# Mutating a minibinder against CheD

The target was the probable chemoreceptor glutamine deamidase CheD from Erysipelotrichaceae.

Target sequence: MKEVVARPGELVIAQQDGIITSYALGSSLGICLYDKEKRVGGYVNSILPENPGAQQNAKYVGDAVMMLYHAMQRYAVHDHQLYAKIIGGAKLFLLPDEDRSKEVGRANIQAAYAALTRLHIPIEGEDVGDMYGRTLHFHIETGIVYIETGNRYVYHI

Starting binder: MTDEEKREFIRNLIKTLKDLAKKAEENGDKDAQAQLEEMTIKLEEVFKYYPNLDGIVNLAEQFGKRVEKILS

All structures and binding outcomes here are computed predictions, with no affinity measurements behind them.

## p.Pro51Lys + p.Phe63Trp

In the starting binder, loop residue Pro51 had no steady target contact, while Phe63 in helix 3 rested on CheD Phe93. The mutant was predicted to destabilize the complex severely. Lys51 found no partner and Trp63 still met Phe93, but binder Gln62 lost its packing there, and helix 2 lost contacts with CheD Ser28 and Leu48 while gaining Ala24. The larger ring may have shifted the fit, or the loop may have missed its rigid proline.

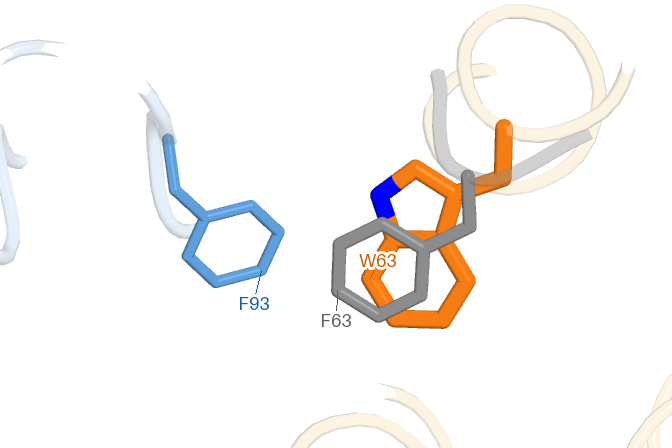
The p.Phe63Trp mutation beside CheD Phe93, with the old side chain gray, the new one orange and target residues blue. Only one of the repeated predictions is pictured each time, with dashes for its possible hydrogen bonds; only those that persist from model to model count as bonds in the text.

## p.Glu25Leu + p.Gln62Lys

Glu25 in helix 1 formed a salt bridge with CheD Arg7. Gln62 in helix 3 lay against the target's Phe93 and hydrogen-bonded to its Leu94 backbone. Replacing both was predicted to be strongly destabilizing, and no reliable binding pose emerged. Leucine cannot form a salt bridge and lysine is an imperfect substitute for an amide, so either could have been responsible.

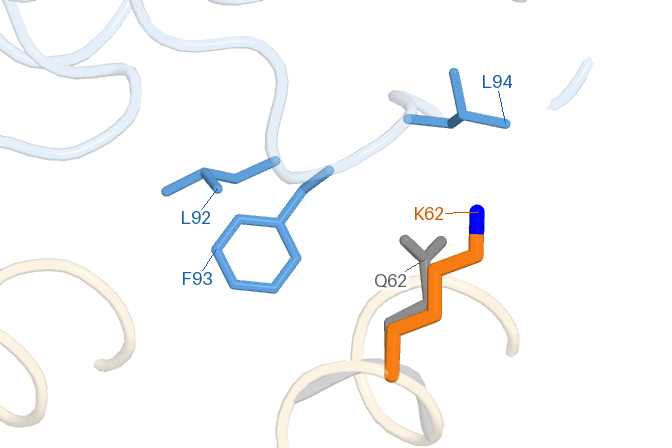
The p.Gln62Lys mutation, overlaid on the earlier pose near CheD Leu92, Phe93 and Leu94.

## p.Ile41Leu + p.Glu45Phe

Both positions lay in helix 2. Ile41 nestled against CheD Pro8, Ile47 and Lys59, while Glu45 touched its Leu48, Lys59 and Tyr60, hydrogen-bonding to the tyrosine. The prediction was a large loss of complex stability. Leu41 kept the same partners. Phe45 reached the target's Pro52 but gave up Lys59 and the hydrogen bond, suggesting that a nonpolar ring could not replace the carboxylate.

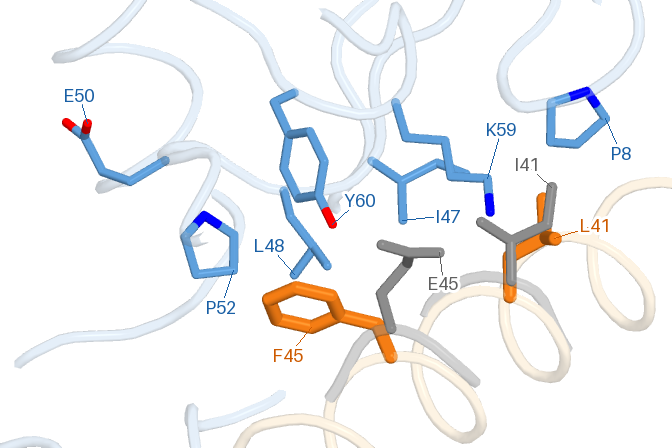
The p.Ile41Leu and p.Glu45Phe mutations among CheD Pro8, Ile47, Leu48, Pro52, Lys59 and Tyr60.

## p.Ile41Val + p.Leu59Ile

Ile41 contacted CheD Pro8, Ile47 and Lys59, whereas the binder's Leu59 in helix 3 only grazed the target's Phe93 and Leu94. Though conservative, the pair was predicted to destabilize the complex sharply. Ile59 settled onto CheD Phe93 and Pro96, but Val41 no longer reached Pro8, and nearby binder residues lost contacts with Ser28 and Leu48. The shorter valine may have left helix 2 less well seated.

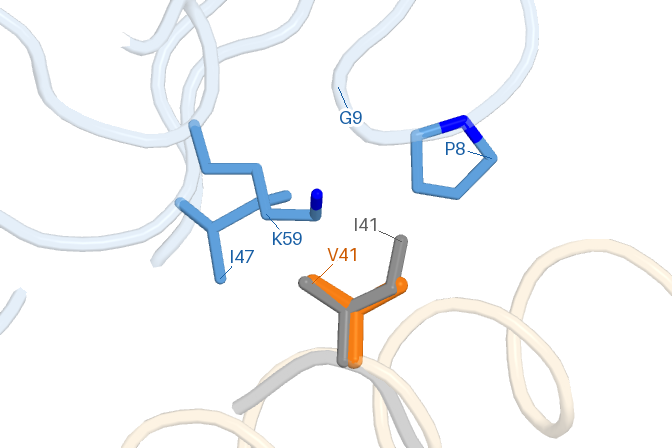
The p.Ile41Val mutation near CheD Pro8, Gly9, Ile47 and Lys59.

## p.Asn52His + p.Ile56Asp

Loop residue Asn52 brushed CheD Asp97, and Ile56 in helix 3 brushed CheD Pro96. The complex was predicted to be far less stable with these mutations, and the binder could not be placed with confidence. Such faint contacts did not explain the drop. An aspartate replacing a hydrophobic residue might have disturbed the binder's own fold.

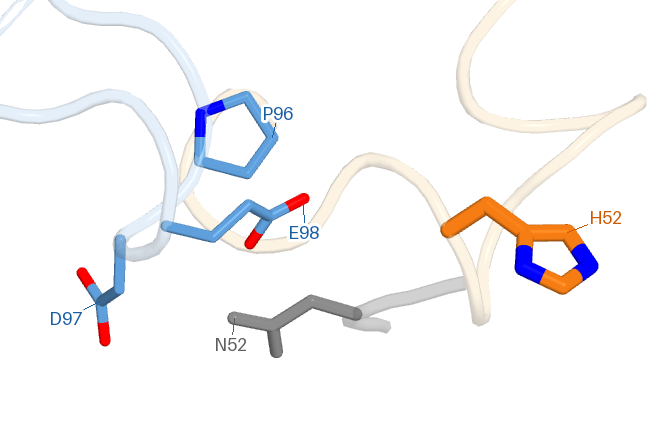
The p.Asn52His mutation, superimposed on the earlier pose beside CheD Pro96, Asp97 and Glu98.

## p.Glu45Ala + p.Phe63Leu

Glu45 held the hydrogen bond to CheD Tyr60 and leaned on its Leu48 and Lys59, while Phe63 met the target's Phe93. Strong destabilization was predicted. Leu63 maintained its contact, but Ala45 hardly reached Leu48 or Tyr60, and binder Lys42 also lost Leu48. Removing both the reach and the polarity of Glu45 seemed the likelier cause.

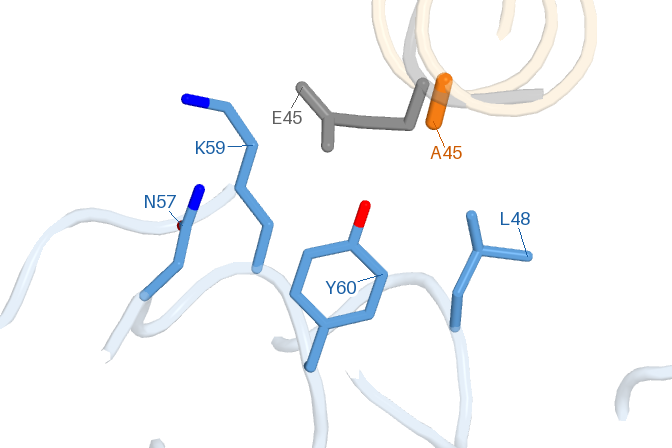
The p.Glu45Ala mutation facing CheD Leu48, Asn57, Lys59 and Tyr60.

## p.Glu25Leu + p.Ile56Val

Glu25 was paired with CheD Arg7, and Ile56 sat at the fringe of CheD Pro96. This mutant was predicted to destabilize the complex greatly and yielded no trustworthy pose. With p.Glu25Leu now faring badly alongside a milder partner, suspicion fell on the loss of the acid, although the valine was not cleared.

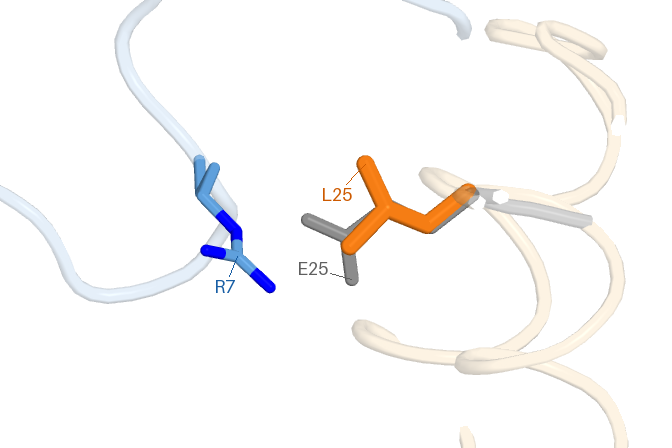
The p.Glu25Leu mutation, placed on the earlier pose next to CheD Arg7.

## p.Glu37Asp + p.Glu45Asp

Glu37 in helix 2 formed a salt bridge with CheD Arg7 and touched its Pro8, while Glu45 engaged the target's Leu48, Lys59 and Tyr60. Shortening both acids was predicted to cost much of the complex's stability. Yet Asp37 kept its partners, and Asp45 retained the Tyr60 hydrogen bond and formed a salt bridge with Lys59. Binder Tyr49 lost CheD Gly53, but the contacts hardly explained the outcome. Aspartate's lower helix propensity may have contributed.

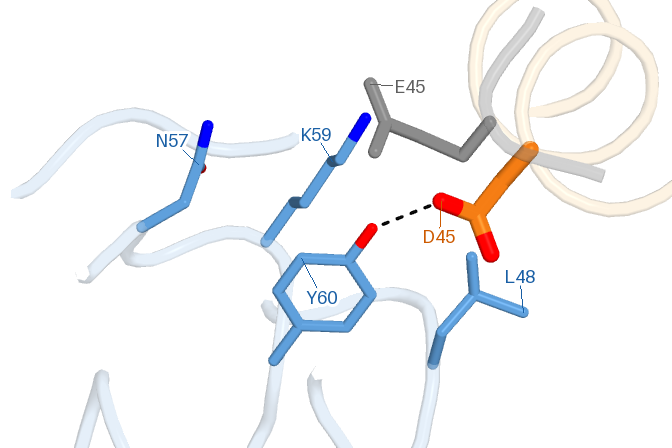
The p.Glu45Asp mutation with CheD Leu48, Asn57, Lys59 and Tyr60.

## p.Lys30Trp + p.Lys42Trp

In helix 2, Lys30 lay against CheD Tyr23, while Lys42 hydrogen-bonded to the target's Ser27 and touched its Ile47 and Leu48. Predicted stability was essentially unchanged, so the starting binder remained the current lead. Trp30 added CheD Val5, and Trp42 traded the hydrogen bond for Phe93, Leu95 and Val104, while binder Glu38 lost Pro8. Position 42 apparently had room for hydrophobic bulk, though gains and losses may have canceled.

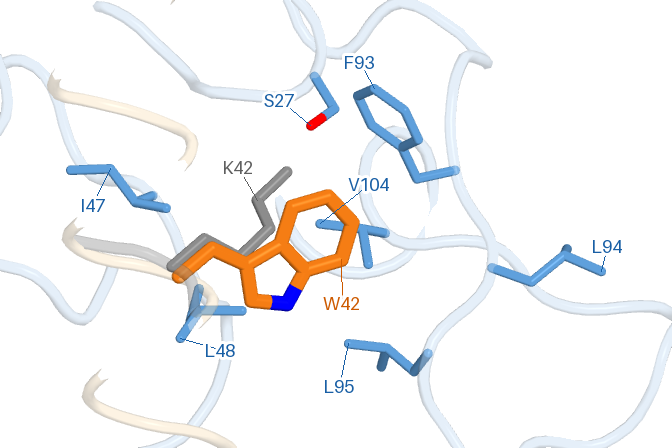
The p.Lys42Trp mutation amid CheD Ser27, Ile47, Leu48, Phe93, Leu95 and Val104.

## p.Tyr50Asn + p.Phe63Ile

Tyr50, in the loop after helix 2, rested on CheD Pro96, and Phe63 on CheD Phe93. These mutations were predicted to stabilize the complex, and the mutant became the current lead. Asn50 stayed on Pro96 and hydrogen-bonded to its backbone. Ile63 kept Phe93, which binder Lys42 and Leu59 now also engaged, and binder Gln35 reached CheD Ala24. Smaller side chains may have let this target loop settle closer, but neither mutation could be credited alone.

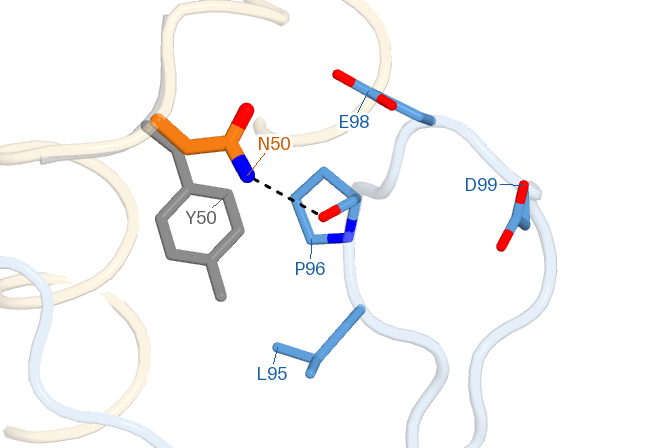
The p.Tyr50Asn mutation alongside CheD Leu95, Pro96, Glu98 and Asp99.

## p.Glu25Met + p.Gln62Lys

In the current lead, Glu25 only skimmed CheD Arg7, while Gln62 touched the target's Phe93 and Leu94 and hydrogen-bonded to the Leu94 backbone. Severe destabilization was predicted, with no dependable pose. Since Glu25 made so little contact here, losing the Gln62 amide was a plausible cause, although Glu25 could have mattered through its overall charge or the binder's fold.

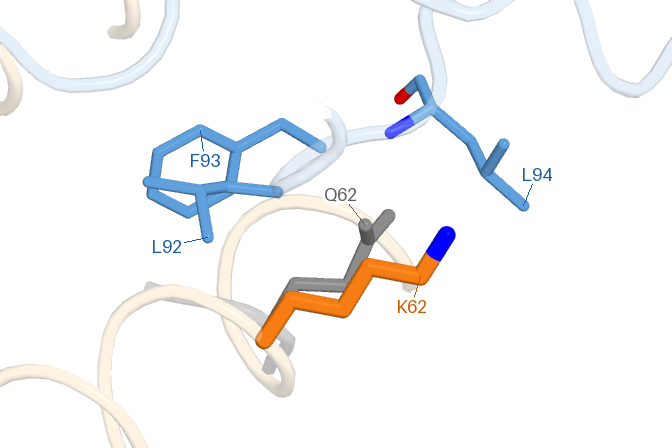
The p.Gln62Lys mutation, mapped onto the earlier pose by CheD Leu92, Phe93 and Leu94.

## p.Ile41Val + p.Glu45Trp

Ile41 still sat against CheD Pro8, Ile47 and Lys59, and Glu45 against its Leu48, Lys59 and Tyr60. The mutant was predicted to be far less stable in complex than the current lead, and its placement was uncertain. Valine probably offered less packing, while tryptophan put a bulky ring where a carboxylate had accepted the Tyr60 hydrogen bond.

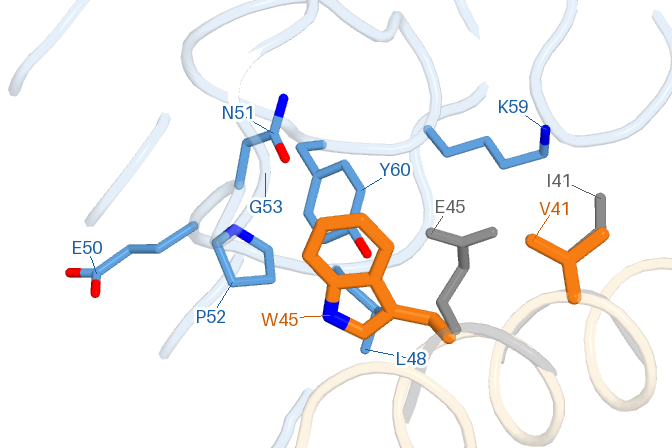
The p.Ile41Val and p.Glu45Trp mutations, overlaid on the earlier pose near CheD Leu48, Pro52, Lys59 and Tyr60.

## p.Asn27Asp + p.Asp31Tyr

Asn27 in helix 1 had no lasting target contact, and Asp31 in helix 2 touched CheD Ala24. The pair was predicted to stabilize the complex further and joined the current lead. Asp27 stayed clear of the target, whereas Tyr31 covered CheD Tyr23 and Ala24 and hydrogen-bonded to its Glu148. A ring tipped with a hydroxyl seemed well suited to this mixed surface, though an indirect contribution from Asp27 remained possible.

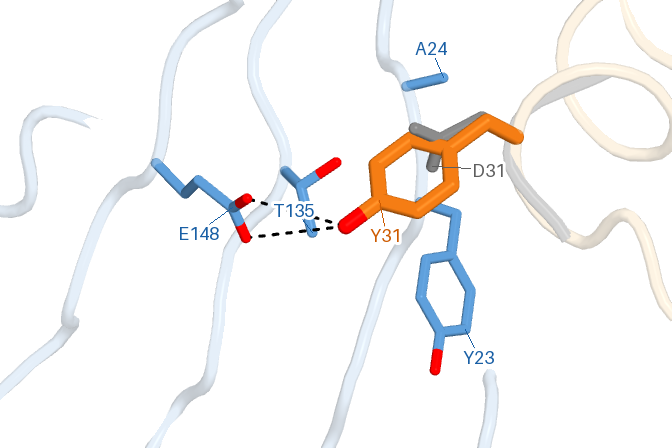
The p.Asp31Tyr mutation with CheD Tyr23, Ala24, Thr135 and Glu148.

## p.Tyr31Leu + p.Leu59Val

Tyr31 linked CheD Tyr23, Ala24 and Glu148, and the binder's Leu59 now leaned on the target's Phe93. A steep fall in complex stability was predicted, without a convincing pose. Leucine lacks both the ring and the hydroxyl of tyrosine, and valine is shorter and less at home in a helix than leucine, so both sites may have suffered.

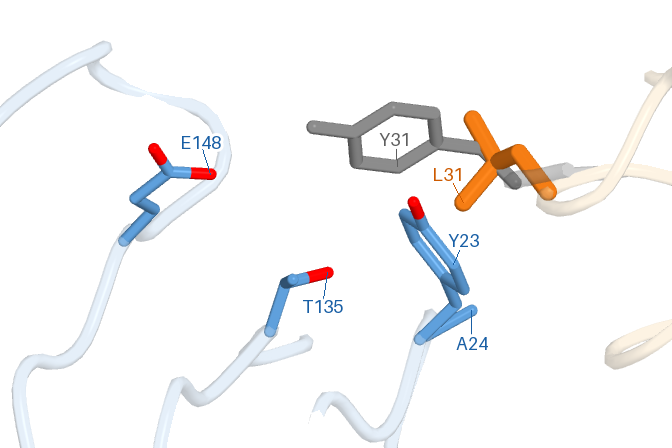
The p.Tyr31Leu mutation near CheD Tyr23, Ala24, Thr135 and Glu148.

## p.Glu38Arg + p.Glu45Ile

Glu38 in helix 2 tucked against CheD Pro8, Gly26 and Ser28, hydrogen-bonding to the backbone from Gly26 through Ser28 and to the Ser27 and Ser28 side chains. Glu45 retained its bond to CheD Tyr60. The mutations were predicted to destabilize the complex heavily, and no pose could be trusted. A loop offering backbone amides and hydroxyls suits a carboxylate, and arginine probably had the wrong size and charge. Isoleucine also could not hydrogen-bond to Tyr60.

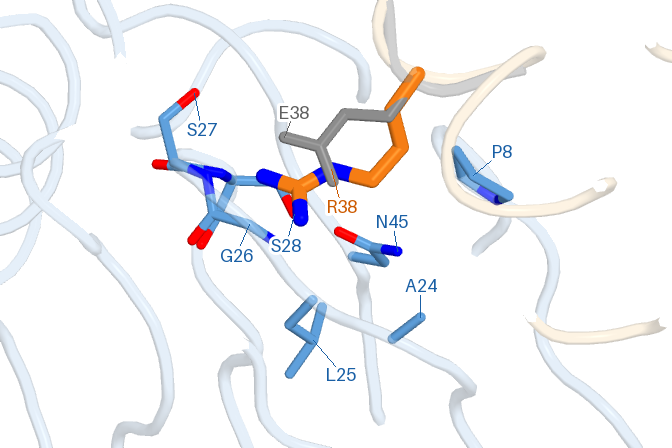
The p.Glu38Arg mutation, set on the earlier pose beside CheD Pro8, Gly26, Ser27 and Ser28.

## p.Lys42Leu + p.Asp54Ser

Lys42 hydrogen-bonded to CheD Ser27 amid the target's Ile47, Leu48 and Phe93, while Asp54 in helix 3 had no steady target contact. The complex was predicted to be stabilized, and both mutations were kept. Leu42 gave up the hydrogen bond but held the hydrophobic partners and added CheD Val104. Ser54 remained out of contact. Leucine likely filled this patch without burying a charge, and perhaps fit more neatly than tryptophan had, although neither was tested alone.

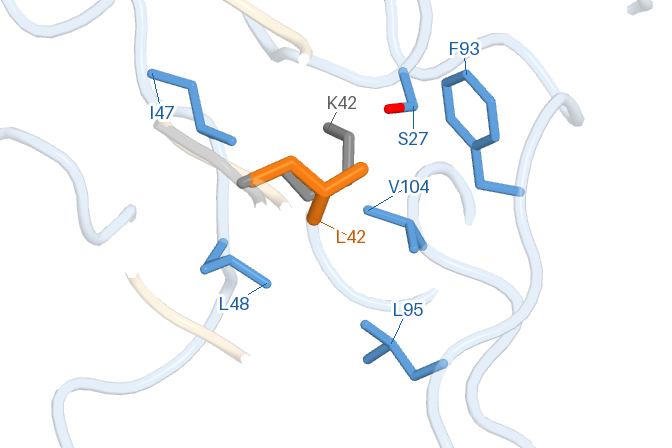
The p.Lys42Leu mutation among CheD Ser27, Ile47, Leu48, Phe93, Leu95 and Val104.

## The resulting design

The best design carried p.Asn27Asp + p.Asp31Tyr + p.Lys42Leu + p.Tyr50Asn + p.Asp54Ser + p.Phe63Ile. It was predicted to form a far more stable complex than the starting binder, with a confidently modelled interface.

Final binder: MTDEEKREFIRNLIKTLKDLAKKAEEDGDKYAQAQLEEMTILLEEVFKYNPNLSGIVNLAEQIGKRVEKILS

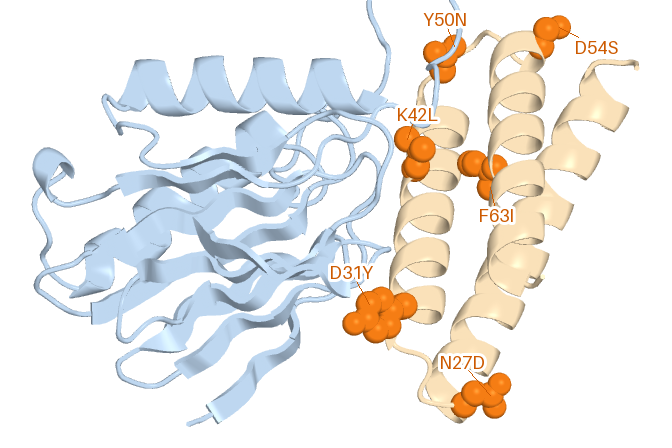
The whole final complex, with CheD pale blue, the binder pale orange and side chains that differ from the start as orange spheres.

## What CheD wanted from a binder

Mutations always came in pairs, so preferences at single positions are inferences. The predictions favored binder helix 2 as the main contact surface, anchored by glutamates: Glu37 against CheD Arg7, Glu38 in the target's Gly26–Ser28 loop, and Glu45 at its Tyr60. Between these, they favored hydrophobic side chains, with isoleucine at binder position 41 reaching CheD Pro8 and Ile47, and leucine at 42 facing its Ile47, Leu48, Phe93 and Val104. Tyrosine at 31 combined packing on CheD Tyr23, Ala24 and Thr135 with a hydrogen bond to Glu148.

Around the target's Phe93, the predictions favored binder Leu59 and Ile63, with Gln62 bonding to the CheD Leu94 backbone. Binder Asn50 suited the target's Pro96, although its hydrogen bond was absent from the final model.

The predictions disfavored every mutant that replaced binder Glu25, Glu38, Ile41, Glu45, Ile56 or Gln62, even though Glu25 and Ile56 were not part of the final interface. Neither conservative swaps nor extra bulk were a dependable gain. The favored side chains generally matched the local target surface in both length and polarity.